# Designing an antibody Fv against a DUF427 domain-containing protein

A lone cysteine marks the binding site on this DUF427 domain-containing protein, in a loop it shares with two phenylalanines and a proline. The structures here, and every effect on binding, come from computer prediction rather than measurement.

Target sequence: MTNTAVLDAPGIATNGLVHLERHEGRVEVWSGAERIASSTRVIELHEVDVPVRLYFPREDVALARLRPIDGTTFCPFKGVASDYWALGSSADDAPVAWSYPEPISAFAPIGGHIAFYDALDIRPVAERA

Starting Fv: VH: QVQLQQSGPELVRPGASVKMSCKASGYPISVYFIHWVKQRPGQALEWIGMISAYLDIITLNQKFRGKATLNVDKSSNTAYMQLSSLTSEDSAVYYCARVQDEKMYWGQGTTLTVSS VL: DIQMTQSPASLSASVGETVTITCRASENVWFFLTWYQQKQGKSPQLLVYNADKLLEGVPSRFSGSGSGTQFSLKINSLQPEDFGGYFCQHNKTFPFTFGGGTKLEVK

The two are predicted to dock like this:
Amino acid sequence: MTNTAVLDAPGIATNGLVHLERHEGRVEVWSGAERIASSTRVIELHEVDVPVRLYFPREDVALARLRPIDGTTFCPFKGVASDYWALGSSADDAPVAWSYPEPISAFAPIGGHIAFYDALDIRPVAERA
Amino acid sequence: QVQLQQSGPELVRPGASVKMSCKASGYPISVYFIHWVKQRPGQALEWIGMISAYLDIITLNQKFRGKATLNVDKSSNTAYMQLSSLTSEDSAVYYCARVQDEKMYWGQGTTLTVSS
Amino acid sequence: DIQMTQSPASLSASVGETVTITCRASENVWFFLTWYQQKQGKSPQLLVYNADKLLEGVPSRFSGSGSGTQFSLKINSLQPEDFGGYFCQHNKTFPFTFGGGTKLEVK
């Protein structure tokens, strides 16, 4: 078994400039005292000169605590249909989470995974010695 | 560092077509959406459209349908934009840009002058 | 299309002053708003993305704020290199659209 395996991004093996890794351990996402996500299957997206991004399996996210924004929203930079969620019930509430249902095939492992903006508290859970 | 190098200035006659290039260095161009933007003096910038060669996606601003055609050549790591049926209204600086981590990074621009 | 109304179109200020440039969107763009600086004859340079996130390497005297339809770029304690053009862009939906720009000139 390998819980530290590097998830290669086929077609983007660019001298190690972009790659996917499985995060070791648990990561939780919180809004105040409310837990929004908890997963041991988080994917790390590493890109040179970019902060590492954490992608959560959809089933590990408490989607009932989030409101999908009506009609599949579109990521303006990528042109690919992208899902978004907000915390509150107001139509004016900004998204706190996003997903790429059909990412570039090199990033297929993050398909349908959910990432979070820093409006939420992303907490890696330390393992006890 | 990824850089976008655009082709040099173009001077063309009305009614002609022009093809300008945007070459990426340091990274495969297909990992980015490549955007094109038009800038005329005294006017707001206009987004022309975007292309992803890897996803086979082209999205154009409705204003530029029939005017602009976008392509990518993966083997030369170069994006192209062709403008057709040129008029003086097409005289502008044209930029390509890549998006990385929700941020847009621009090439140096290509100046197009359409003159009789 | 979402229209971006930027003001002022021109602004004169002295080194050391604090200035604010504003953009209004005709529709809610949430926080999908970007600020650029553009020196004459040069390509745009990103300053602020997602309304208030400062690009790494941009001086901290720059700050963005706002959400929804009203946004501001503030430059504290102007330096000589800050004079030039500034414009906003929304990136919520296609087509992306840009503010008309602000020319910041030395008084």

Numbering is sequential along each chain. Binder residues are marked VH or VL, and all others belong to the target. The starting design is the first lead.

## Trial 1: VH V99W and VL K92M

Does this variant show enhanced predicted affinity over the current lead?

Result: No, greatly diminished. VH Val99 in CDR-H3 only grazes Phe77, and VL Lys92 in CDR-L3 only grazes Phe74. With a bulky indole added and a positive charge removed, no reliable pose emerges. Such faint original contacts do not explain the loss.

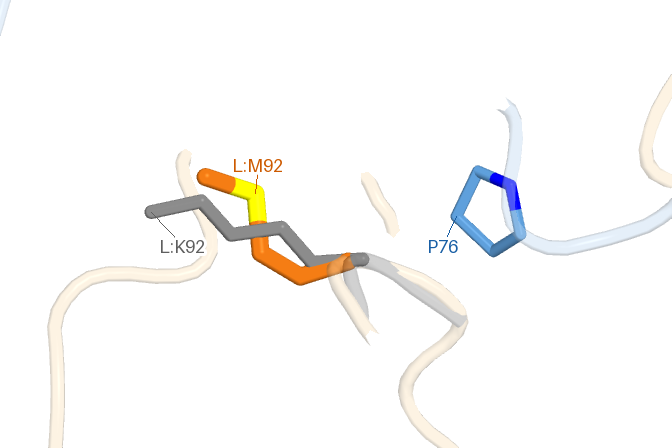
VL K92M near Pro76, overlaid on the earlier pose, with the old side chain gray, the new one orange and target residues blue. In every panel, a dashed line is a polar contact in that particular model; the discussion ignores those that don't recur across predictions.

## Trial 2: VH Y27K and VH M104L

How does this pair look for binding?

Result: Poor; predicted binding deteriorates. VH Tyr27 in CDR-H1 rests against Leu17, while VH Met104 in CDR-H3 has no stable contact. The variant's placement is uncertain. Charged lysine may suit a leucine neighbor less well than a ring does, but either replacement could be responsible.

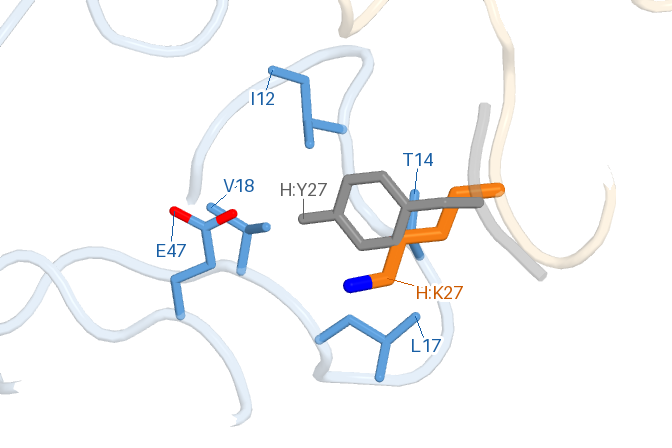
VH Y27K overlaid on the earlier pose, near Thr14, Leu17 and Glu47.

## Trial 3: VH Y54L and VH Q100H

Is this variant expected to bind the target worse?

Result: Yes, worse. VH Tyr54 in CDR-H2 lies against Ile104 and Ala106. VH Gln100 in CDR-H3 hydrogen-bonds to Glu47 and touches Val50. Leucine offers less surface than tyrosine and histidine is stiffer than glutamine, but the variant has no dependable pose to show whether either matters.

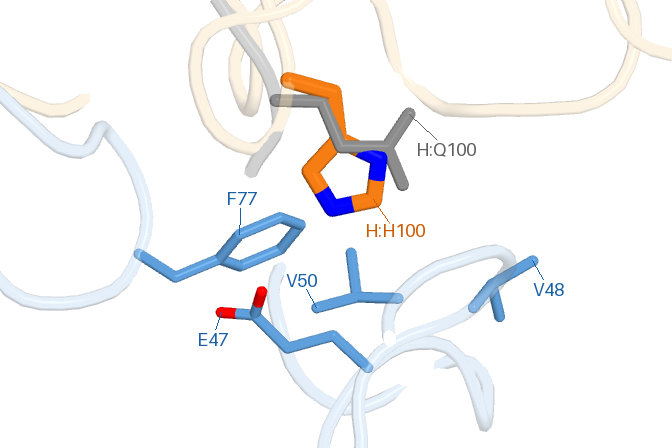
VH Q100H with Glu47, Val48, Val50 and Phe77.

## Trial 4: VH V99F and VH Q100P

Do these replacements enhance predicted affinity?

Result: Yes, they enhance it, and both enter the current lead. VH Phe99 only brushes Phe77, as valine did. VH Pro100 also brushes it, giving up glutamine's contacts with Glu47 and Val50.

The gains lie elsewhere: VH Tyr32 now hydrogen-bonds to Glu47, and VH Met50 meets Pro76. VH Glu102 takes over the Arg53 salt bridge from VH Asp101, which also leaves Val50. Proline restricts the backbone, so the pair may help by reshaping CDR-H3, though neither can be credited alone.

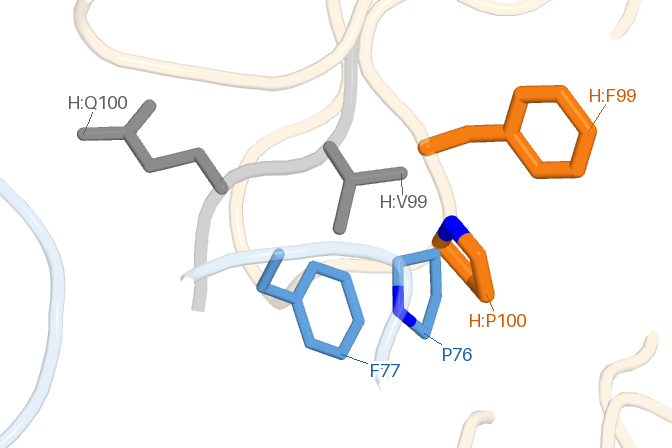
VH V99F and Q100P beside Pro76 and Phe77, with the old binder overlaid on the new pose.

## Trial 5: VH F33V and VL K92R

What is the outlook for binding with this pair?

Result: Unremarkable, with predicted binding about unchanged, so the current lead stays. VH Phe33 in CDR-H1 covers Pro76, Phe77 and Gly79, which the smaller valine merely skims. VL Arg92 keeps the charge but loses lysine's faint touch on Thr73. VH Met50 leaves Pro76, while VH His35 gains a hydrogen bond to that residue's backbone, perhaps offsetting the lost packing.

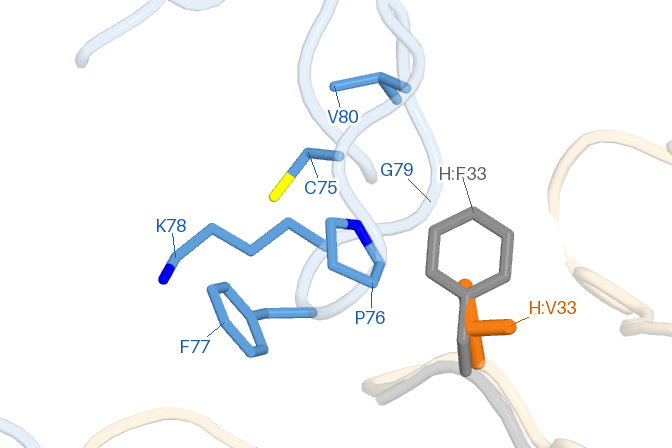
VH F33V beside the target loop from Cys75 to Val80.

## Trial 6: VL F96L

Is the VL F96L variant predicted to bind worse?

Result: No, better, and it becomes the current lead. VL Phe96 in CDR-L3 presses on Pro76, whereas leucine only lightly touches Phe74. VH Phe99 now packs against Pro76, VH His35 hydrogen-bonds to that proline's backbone, and VH Tyr32 reaches Leu17. The smaller hydrophobic side chain probably lets the target loop settle closer to VH.

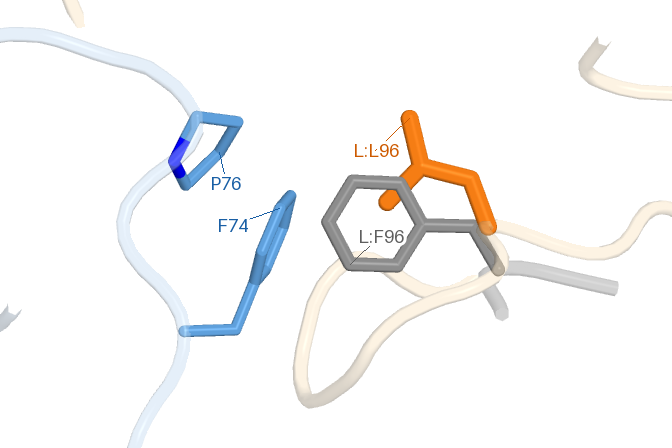
VL F96L with Phe74 and Pro76.

## Trial 7: VH F99T

Does VH F99T show enhanced predicted affinity?

Result: No, diminished. VH Phe99 lies against Pro76 and Phe77, but threonine holds no lasting contact, and the pose shifts. VH Tyr32 loses Leu17 and Glu47, and VH Pro28 loses Thr14. New packing of VH Tyr27 on Val48 and VL Trp30 on Tyr84 does not compensate. Threonine seems too small and polar for this hydrophobic patch.

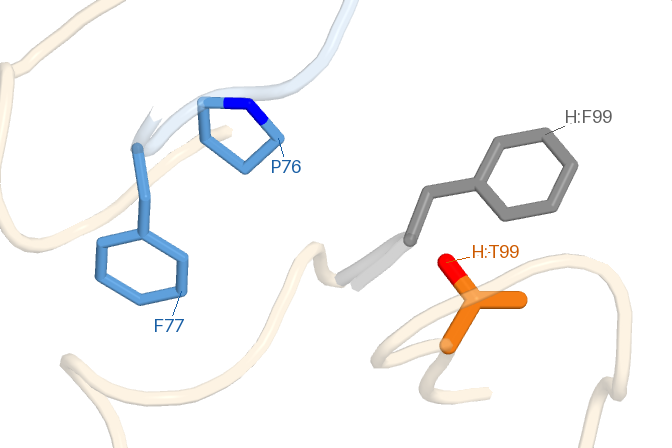
VH F99T with Pro76 and Phe77.

## Trial 8: VH D101M and VL K92Y

How do these replacements look for binding?

Result: Very poor; predicted binding deteriorates sharply. In the current lead, VH Asp101 in CDR-H3 again touches Val50 and forms a salt bridge with Arg53, while VL Lys92 grazes Phe74. The variant yields no trustworthy pose. Neutral methionine cannot make that salt bridge, a plausible cost, although the tyrosine may contribute too.

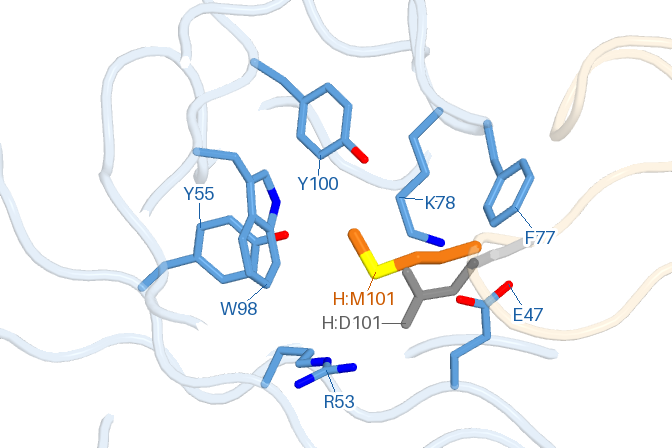
VH D101M amid target residues including Glu47, Arg53, Phe77 and Lys78.

## Trial 9: VL Y49M

Is the VL Y49M variant expected to bind worse?

Result: Yes, far worse. VL Tyr49 is a framework residue that makes only glancing contact with Pro51, yet methionine leaves the complex without a reliable pose. That contact hardly explains the drop. The ring may instead support the neighboring binding loops.

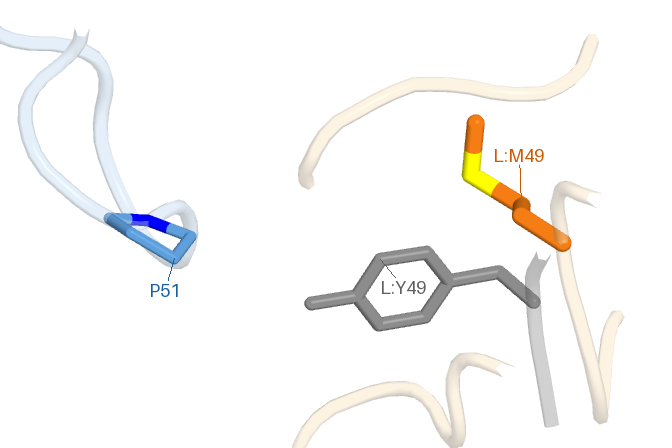
VL Y49M beside Pro51.

## Trial 10: VH F99P and VL K53R

Does this variant improve on the current lead's predicted affinity?

Result: No, it falls short. VH Pro99 keeps phenylalanine's contact with Phe77 but not with Pro76. In CDR-L2, VL Arg53 preserves lysine's salt bridge to Asp118.

VH Asp101 gains a salt bridge to Lys78 and VH Tyr105 a hydrogen bond to Asp49. However, VH Tyr32 leaves Leu17, and VH Pro100 loses a backbone hydrogen bond to Lys78. The lost ring is the likelier cause, though this trial does not isolate it.

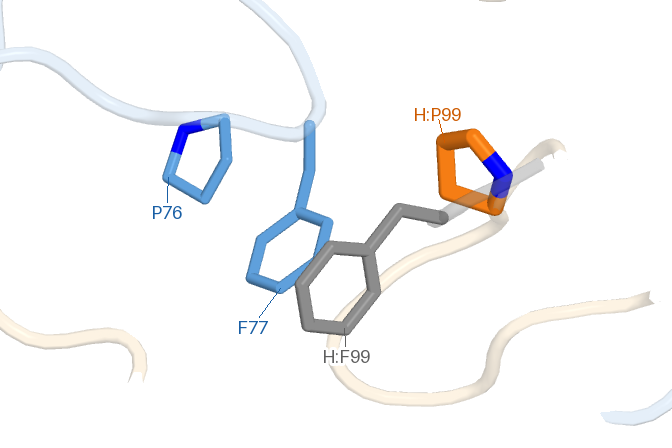
VH F99P with Pro76 and Phe77.

## Trial 11: VH Y27K and VL F31I

What are the binding prospects for this pair?

Result: Very poor; predicted binding falls steeply. VH Tyr27 rests on Leu17, and VL Phe31 in CDR-L1 lies against Ala94, Pro95 and Tyr117. With both rings gone, the Fv cannot be placed with confidence. Branched isoleucine may fit that surface less well than a flat ring, but its effect cannot be separated from the lysine's.

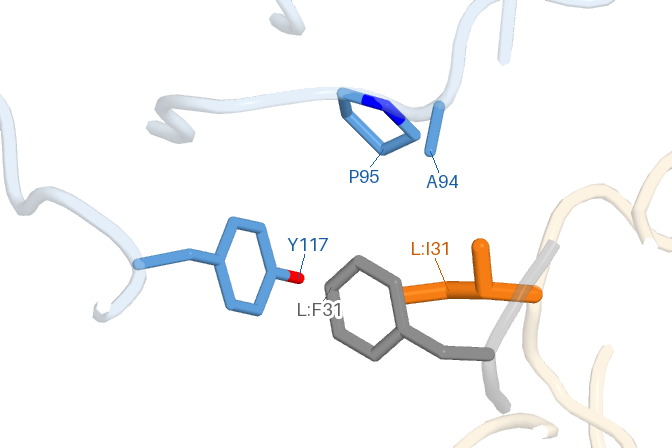
VL F31I with Ala94, Pro95 and Tyr117.

## Trial 12: VL T93K and VL F94Q

Is this variant predicted to bind the target worse?

Result: No, better, and both CDR-L3 replacements join the current lead. VL Thr93 brushes Phe74, and lysine similarly skims Thr73, Phe74 and Cys75. VL Phe94 packs against Phe74, whereas glutamine hydrogen-bonds to that residue's backbone and pairs its own backbone with that of Thr73. The loop's exposed backbone appears to welcome polar partners, though the gain belongs to the pair.

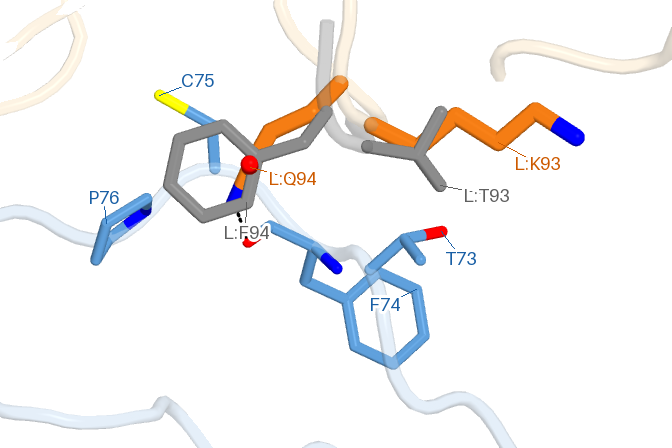
VL T93K and F94Q beside Thr73, Phe74, Cys75 and Pro76.

## Trial 13: VL L96F

Does restoring this phenylalanine enhance predicted affinity?

Result: No, it greatly diminishes it. VL Leu96 now nestles against Cys75, while phenylalanine returns to Pro76. VH Met50 loses Pro76, VH Phe33 loses Phe77 and VH Tyr32 loses Leu17. New contacts from VH Ile57 to Phe74, VH Asp101 to Lys78 and VH Glu102 to Pro51 do not make up for this. As trial 6 suggests, the ring probably crowds the target loop.

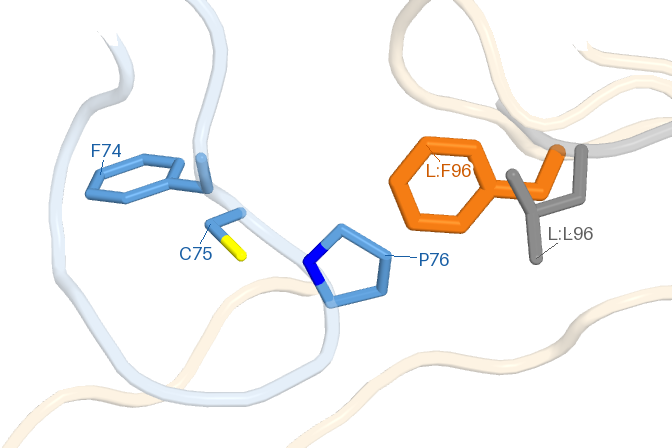
VL L96F with Phe74, Cys75 and Pro76.

## Trial 14: VL F31G

How does VL F31G look for binding?

Result: Very poor; predicted binding weakens greatly. Glycine removes the side chain that covers Ala94, Pro95 and Tyr117, and no dependable pose remains. This single replacement suggests that the ring's packing matters, although glycine could also loosen CDR-L1.

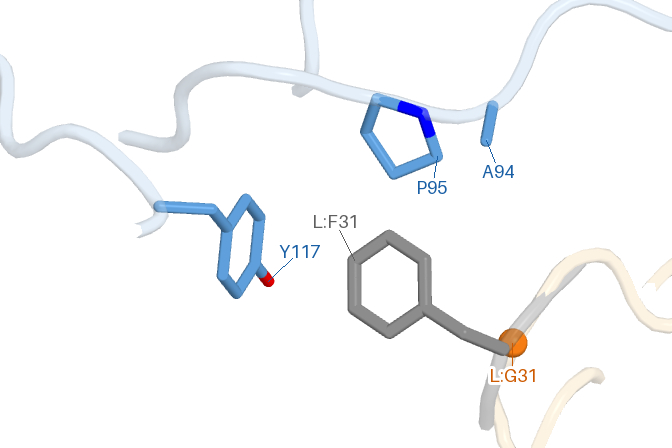
VL F31G overlaid on the earlier pose, with Ala94, Pro95 and Tyr117.

## Trial 15: VL N28M and VL K92N

Is this variant expected to bind worse?

Result: Yes, far worse. VL Asn28 in CDR-L1 hydrogen-bonds to the backbone of Asp92, and VL Lys92 now pairs its backbone with that of Cys75. The variant's pose is unresolved. Methionine lacks asparagine's hydrogen-bonding amide, which may matter. VL Asn92 could in principle keep the backbone bond, so its role is unclear.

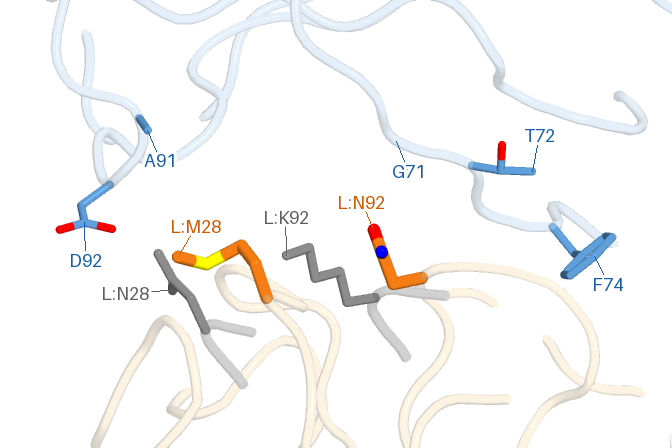
VL N28M and K92N near Gly71, Thr72, Phe74, Ala91 and Asp92.

## What this target wants from a binder

The best design comes from trial 12 and carries VH V99F and Q100P with VL T93K, F94Q and F96L. It is predicted to bind far better than the start, with a confidently modelled interface.

Final Fv: VH: QVQLQQSGPELVRPGASVKMSCKASGYPISVYFIHWVKQRPGQALEWIGMISAYLDIITLNQKFRGKATLNVDKSSNTAYMQLSSLTSEDSAVYYCARFPDEKMYWGQGTTLTVSS VL: DIQMTQSPASLSASVGETVTITCRASENVWFFLTWYQQKQGKSPQLLVYNADKLLEGVPSRFSGSGSGTQFSLKINSLQPEDFGGYFCQHNKKQPLTFGGGTKLEVK

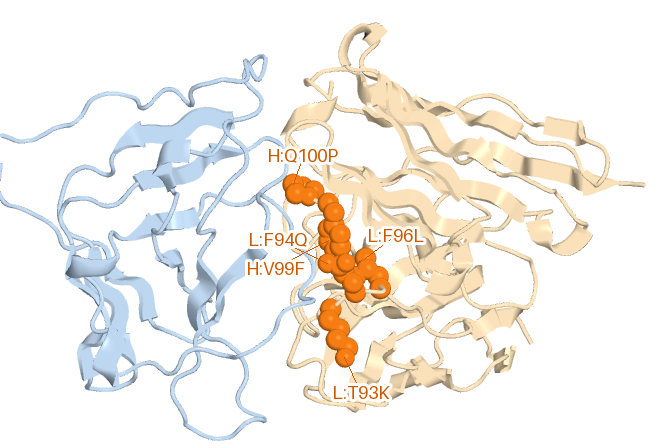
The final complex, with the target pale blue, the binder pale orange and side chains that differ from the start as orange spheres.

The predictions favor a close fit around the loop from Thr73 to Lys78. That means phenylalanine at VH 99 against Cys75 and Phe77, proline beside it at VH 100, and leucine at VL 96. They also favor VL Lys93 with Gln94, whose hydrogen bonds engage the loop's backbone.

On the flanks, the favored design keeps aromatic side chains: VL Phe31 on Ala94, Pro95 and Tyr117, VH Tyr27 and Tyr32 on Leu17, and VH Tyr54 on Ile104. Opposite charges complete the interface, with VH Asp101 and Glu102 facing Arg53, VH Arg98 facing Asp49, and VL Lys53 facing Asp118. Of these flanking and charged positions, only VL 31 is tested alone.

The clearest choices to avoid, according to the predictions, are phenylalanine at VL 96, threonine at VH 99, glycine at VL 31 and methionine at VL 49, where a faint contact is no guarantee that a residue is free to change.